# Minibinder mutations against ribosomal protein L14

The binder covered a surface of Mesostigma viride ribosomal protein L14 made up of nonpolar strand residues, a long loop with exposed backbone, and a helical patch near the C-terminus.

Target sequence: MIPVGAVIKVIDNTGVRWVRCLKVLDRASRDGGSVGDRIVVSVLSSKPKEKLHIQKGEVKLALIVETKKELGRINGTRISFSQNGAVLLNAQGQILGTRILYPVTHELREKKLVKILSLAPSVV

Starting binder, 90 residues in four helices: SSEEEEEEEQLMRGVRIYLRILRVFIRRGEKVEFIKQVLRQAIASFADRAPEIARIFRRLLEKVERGKIEEAEREIEEKLRRLEEARERQ

Folding the sequences together gives this model.
């Protein structure tokens, strides 16, 4: 759950780095947003020299694509969490950026993922 | 090595994110052009790094272009389920 007021990492290539959740769409009766919810955000930090010129303080639509897992910490147990993450949308609801940011490398270990994705070619 | 594991996790994360976006757009009945845009972005994102993954998204795009949205949705749901299960097993 991402509450109103939370700071969220933008993981696309729009130049925006951080946003603050102003409102959660689609779940008016809930206090927070989860993966798949659209939210209204304000821009907290950006690099505006790129294609979109998004400035601090602008209000944008975003889609929550990752949420931080709440994990209990126990001595001797290593627990990884993901970060709260969102991508920006335009006013029509389309994805605003052109790609998701992750390390750029040509040397990929895709075979394990392809196997996971392909093991059951049936429709089920 | 830990560098290879981090690269694999980043690749898996990217695939999960694109599939989640596609699932949301399909479930909300977004315009087909929006769904195609996301699929084209995924294809371009993986074309150099993971061409076999890019082909999976291209197959999904072909289904969407042929109007087979329900088939595309079922494939997306299944692949997301598998990726989430693999992540949990670490």
């Amino acid at each position: 759950m991402i509450p109103v007021g939370a700071v969220i990492k933008v993981i696309d290539n729009t130049g925006v780095r951080w946003v603050r959740c102003l409102k959660v769409l689609d779940r008016a009766s809930r206090d927070g947003g989860s993966v798949g919810d659209r939210i209204v955000v304000s821009v907290l930090s950006s690099k505006p020299k790129e294609k979109l010129h998004i400035q601090k303080g602008e209000v944008k639509l975003a889609l929550i694509v990752e949420t931080k897992k709440e994990l209990g910490r126990i001595n001797g147990t290593r627990i990884s969490f993901s970060q709260n993450g969102a991508v920006l949308l335009n006013a029509q609801g389309q994805i605003l950026g052109t790609r998701i940011l992750y390390p750029v490398t040509h040397e990929l270990r895709e075979k394990k993922l392809v196997k996971i994705l392909s093991l059951a070619p049936s429709v089920v | 090595s830990s560098e290879e594991e981090e690269e694999e996790e980043q690749l898996m994360r990217g695939v999960r994110i694109y599939l989640r976006i596609l699932r949301v757009f399909i479930r909300r009945g977004e315009k087909v052009e929006f769904i195609k845009q996301v699929l084209r972005q995924a294809i371009a994102s993986f074309a150099d790094r993971a061409p076999e993954i890019a082909r999976i998204f291209r197959r999904l795009l072909e289904k969407v272009e042929r109007g087979k949205i329900e088939e595309a949705e079922r494939e997306i749901e299944e692949k997301l389920r598998r990726l989430e299960e693999a992540r949990e097993r670490q």

All structures and outcomes here came from a structure prediction model, and real binding may differ. Each round was compared with the parent sequence, the best design up to that point. Mutations were always in the binder.

## Round 1: R20K and I53M

R20 touched target V35 and hydrogen-bonded to the V65 backbone, while I53 rested on target L113. Computed binding went down, and the parent stayed. M53 reached further, to target V114 and L117, but K20 lost the hydrogen bond, a loss that may have outweighed the added packing.

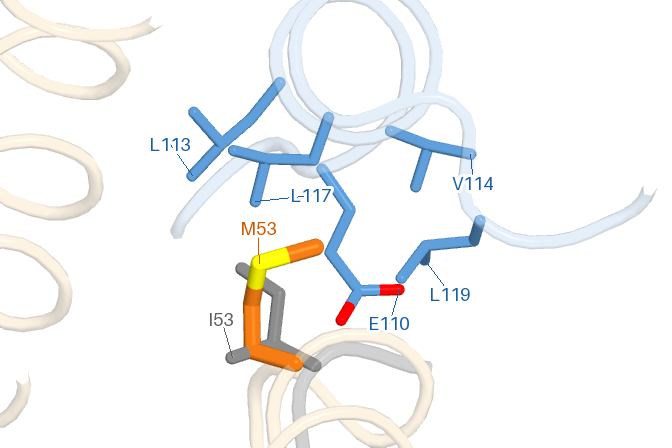
I53M beside target E110, L113, V114 and L117, with the old side chain gray, the new one orange and the target blue. Only one of the repeated predictions is pictured each time, with dashes for its possible hydrogen bonds; some don't hold up in repeat predictions, and the text doesn't count them.

## Round 2: A50Q and Q90H

Loop residue A50 lay against target E110; Q90 had no steady contact. Predicted affinity was higher, and both mutations were carried forward. Q50 added hydrogen bonds to target T105, including its backbone. H90 made no steady contact, so the new amide was the likelier cause.

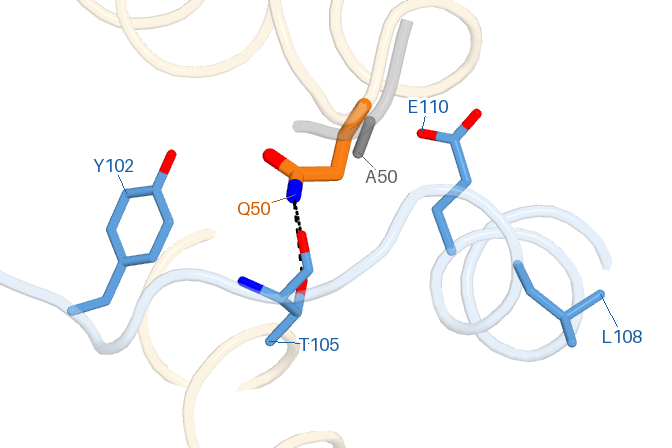
A50Q with target Y102, T105, L108 and E110.

## Round 3: Q41N

In helix 2, Q41 hydrogen-bonded to the backbone of target G97 and touched T98. The mutation was predicted to stabilize the complex and joined the parent sequence. N41 bonded to the backbone of both residues, suggesting that the shorter amide fitted this loop better.

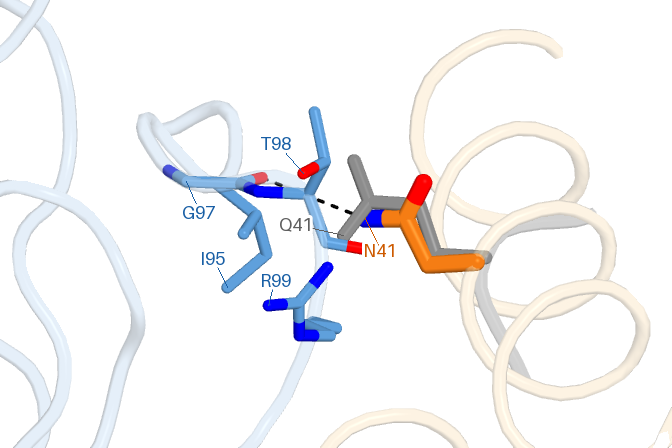
Q41N with target G97, T98 and R99.

## Round 4: I21M and F46R

I21 sat among target L63, V65, V87 and I95, and F46 leaned on target Y102. Computed binding fell sharply, and the pair was rejected. The model could not place the binder reliably. Losing either a branched side chain or an aromatic ring might have weakened nonpolar packing.

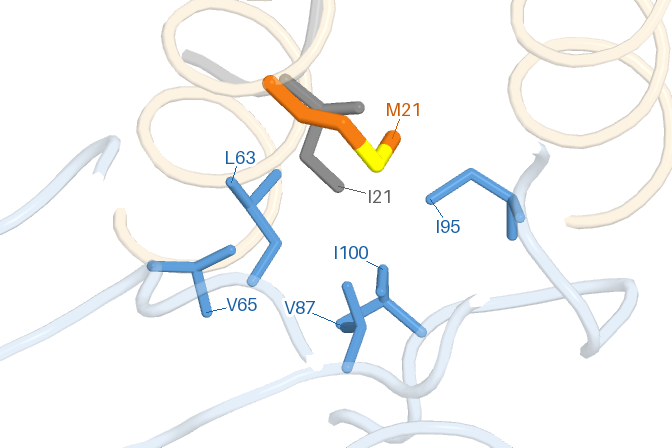
I21M laid onto the parent's pose, with target L63, V65, V87 and I95.

## Round 5: I17V and R49G

I17 contacted target I11, V65 and I100, whereas R49 only grazed the target. Predicted affinity was essentially unchanged, so the parent stood. V17 kept those nonpolar partners, and removing the peripheral arginine apparently cost little.

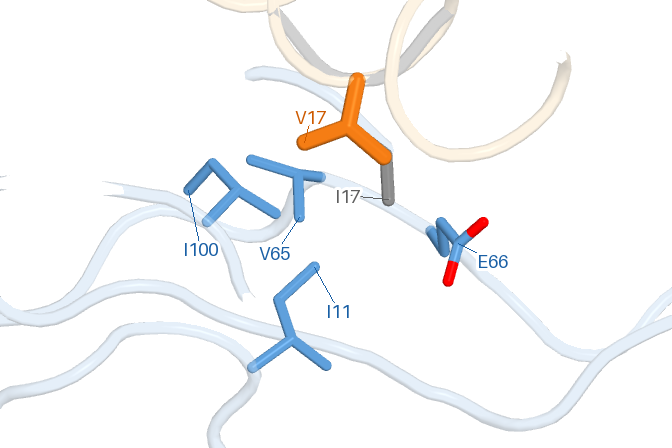
I17V with target I11, V65, E66 and I100.

## Round 6: F46H and E78K

F46 lay on target Y102, and E78 brushed target P121. Computed binding held level, and neither mutation was kept. H46 hydrogen-bonded to Y102, perhaps compensating for lost packing, while K78 had no steady partner.

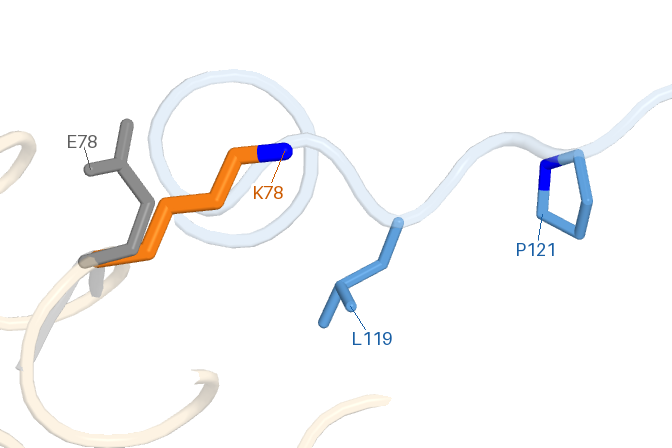
E78K near target L119 and P121.

## Round 7: E7S and S45Q

E7 hydrogen-bonded to target T105; S45 scarcely reached target R99, I100 and Y102. Computed binding went up, making this variant the parent sequence. S7 nestled against target V104 and L108 and bonded to T105, now through its backbone too. Q45 lay along target R99 and bonded to the I100 backbone. Either mutation could have helped by gripping the loop, although N41 lost its bond to target T98.

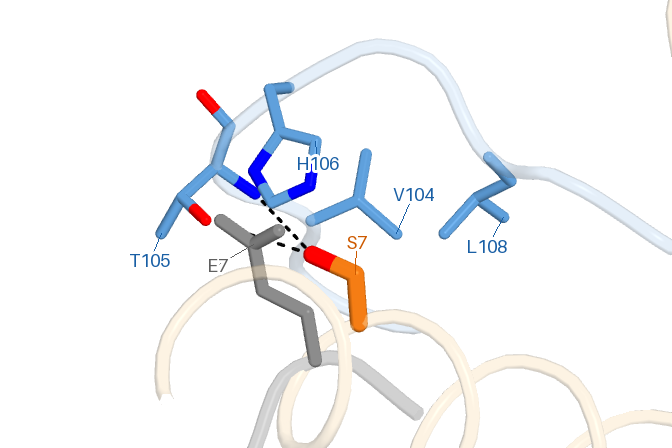
E7S with target V104, T105, H106 and L108.

## Round 8: E9N and F34L

E9 had no steady contact, while F34 covered target Q92, G93 and Q94. Predicted affinity was far lower, and the parent was retained. L34 touched only Q94, and N9 found no partner. The broad ring probably suited this loop better, though an indirect effect of E9N remained possible.

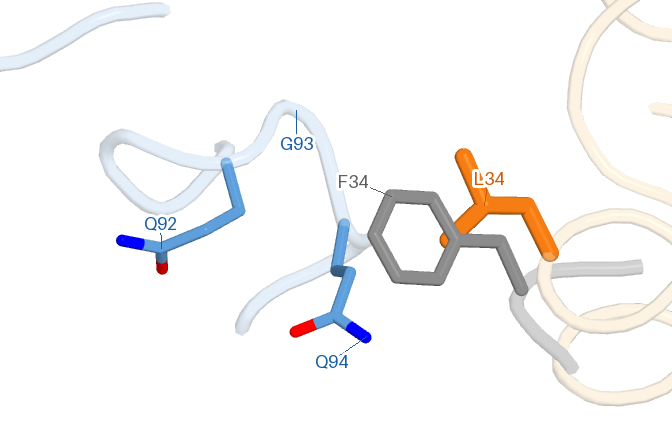
F34L with target Q92, G93 and Q94.

## Round 9: Q50M and E52R

Q50 touched target E110. E52 bonded to E110 through its own backbone and rested on target V114. The pair was predicted to destabilize the complex and was dropped. Both new residues preserved these contacts, leaving the decline unexplained.

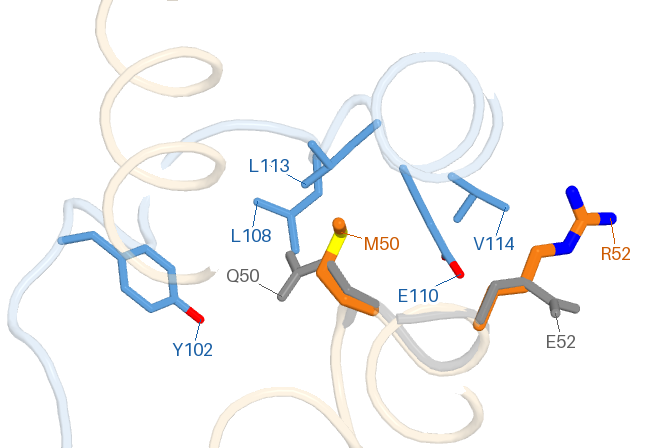
Q50M and E52R with target Y102, L108, E110, L113 and V114.

## Round 10: R49E

R49 made only glancing contact with target E110. Reversing its charge left computed binding about the same, and the parent stayed. E49 was equally peripheral, consistent with the tolerance for glycine in round 5.

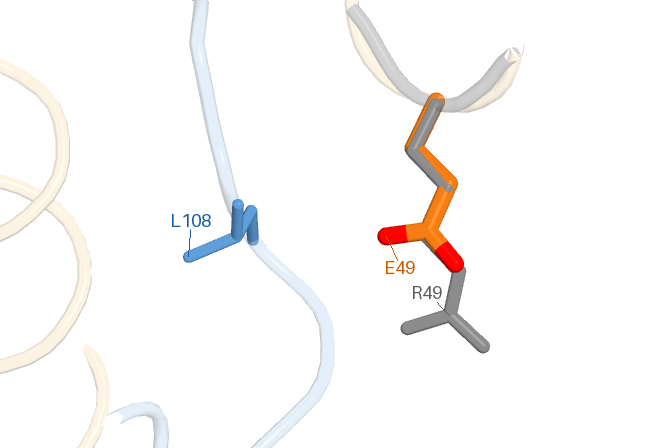
R49E near target L108.

## Round 11: A86W

A86, in helix 4, touched target I116. Predicted affinity hardly moved, so alanine remained. W86 also reached target K112, suggesting that this edge had room for bulk without rewarding it.

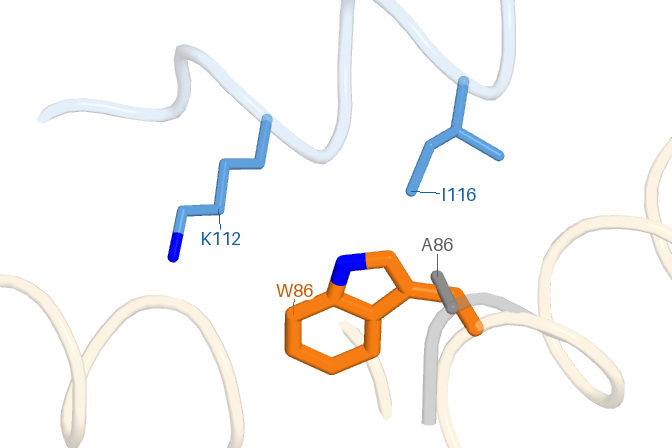
A86W with target K112 and I116.

## Round 12: R82M

R82 lay across target I116 and L119. The mutation was predicted to leave stability much as it was, and was not adopted. M82 merely skimmed these residues, so that packing probably contributed little.

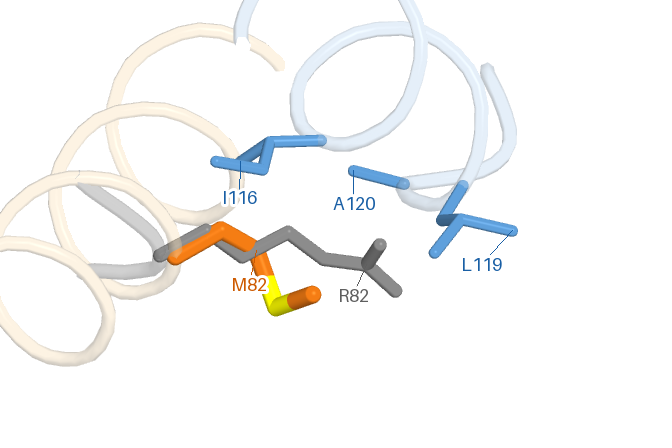
R82M with target I116, L119 and A120.

## Round 13: R20K and K79F

R20 bonded to the backbone of target V65; K79 touched target L117 and bonded to its backbone. Down went computed binding, leaving the parent in place. K20 again lost its bond, and F79 moved to target L119, A120 and P121, with no side-chain donor to offer. Either missing hydrogen bond could have been responsible.

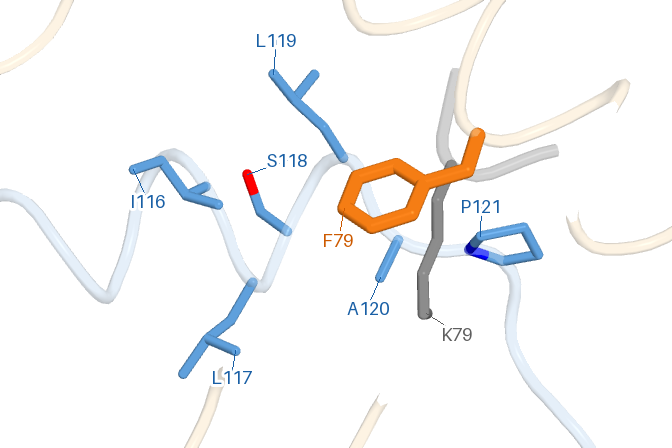
K79F with target L117, L119, A120 and P121.

## Round 14: E9Q and Q45Y

E9 lacked a steady partner, while Q45 touched target R99 and bonded to the I100 backbone. Predicted affinity was much lower, and the variant was discarded. No reliable binding arrangement emerged. Tyrosine may have crowded the loop, but E9 had also been replaced in round 8 and could not be ruled out.

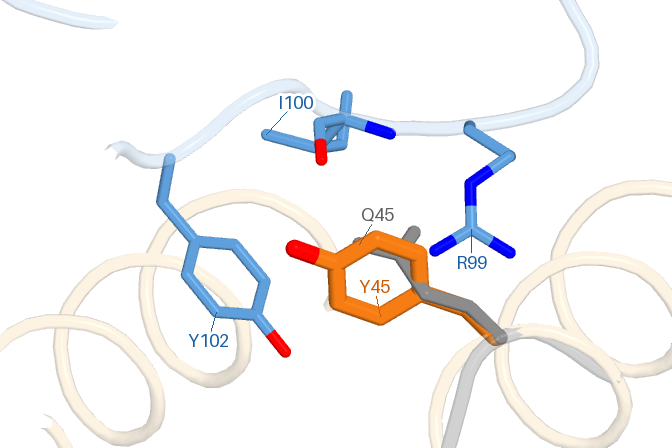
Q45Y laid onto the parent's pose, with target R99, I100 and Y102.

## Round 15: I21W and H90E

I21 fitted against target L63, V65 and V87, and H90 by now touched target R78. These mutations were predicted to destabilize the complex severely and were not kept. As in round 4, the binder's placement became uncertain. The site plausibly preferred isoleucine's compact shape to methionine or tryptophan, though neither was tested alone.

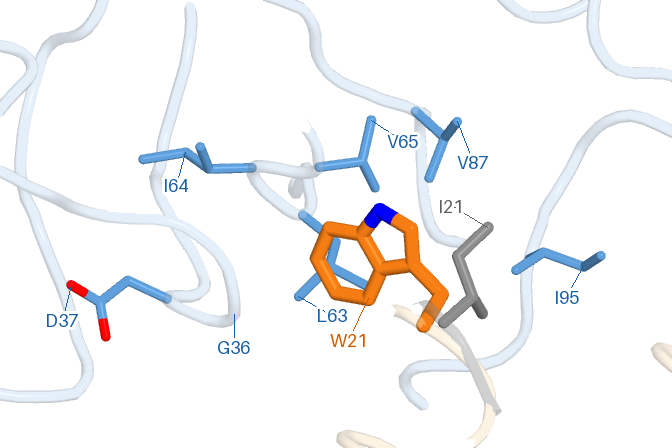
I21W laid onto the parent's pose, with target L63, V65, V87 and I95.

## Round 16: E8R and R13H

E8 lay against target K112, and R13 formed a salt bridge with target E66. Computed binding decreased, so the parent stayed. R8 lost contact, H13 made a hydrogen bond in place of the salt bridge, and the binder shifted, pulling its L11 and M12 off target L113. Poorer charge matching at either position was a plausible cause.

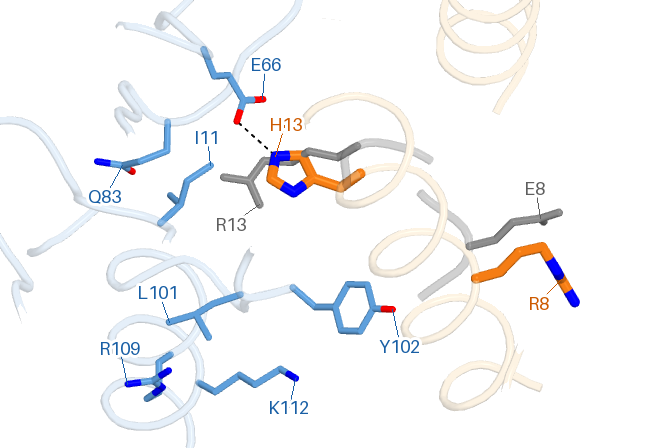
E8R and R13H with target E66, R109 and K112.

## The final design and what the target favors

The best design came from round 7 and carried E7S, Q41N, S45Q, A50Q and Q90H. Its predicted affinity was far higher than the starting binder's, with a confidently modelled interface.

Final sequence: SSEEEESEEQLMRGVRIYLRILRVFIRRGEKVEFIKQVLRNAIAQFADRQPEIARIFRRLLEKVERGKIEEAEREIEEKLRRLEEARERH

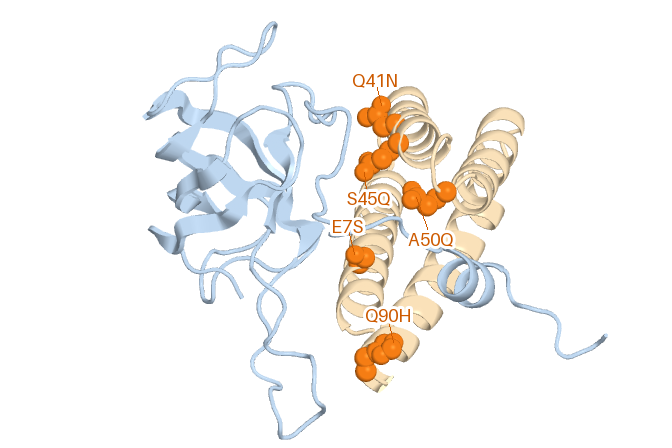
The final complex, with the target pale blue, the binder pale orange and side chains that differ from the start as orange spheres.

The predictions favored neutral polar side chains along the target's G97–T105 loop: asparagine at binder position 41, the only gain isolated to one mutation, and serine at 7 together with glutamine at 45. Glutamine at 50 also appeared useful, although its bonds to target T105 did not persist in the final model.

Nonpolar packing carried much of the remaining modelled interface. Binder I17 and I21 met the patch around target V65, F34 covered target Q92–Q94, and L11, M12, I53, I56 and L83 lay on target L113 or L117. Paired mutations tentatively supported keeping binder R20 and K79 as donors to target backbone, R13 opposite target E66, and E8 beside target K112.

The predictions argued most against variants that replaced binder I21, shrank F34 or put tyrosine at 45, with the caveat that each included a second mutation, at E9 in the latter two cases. The substitutions tried at binder positions 49, 82 and 86 made little difference to computed binding.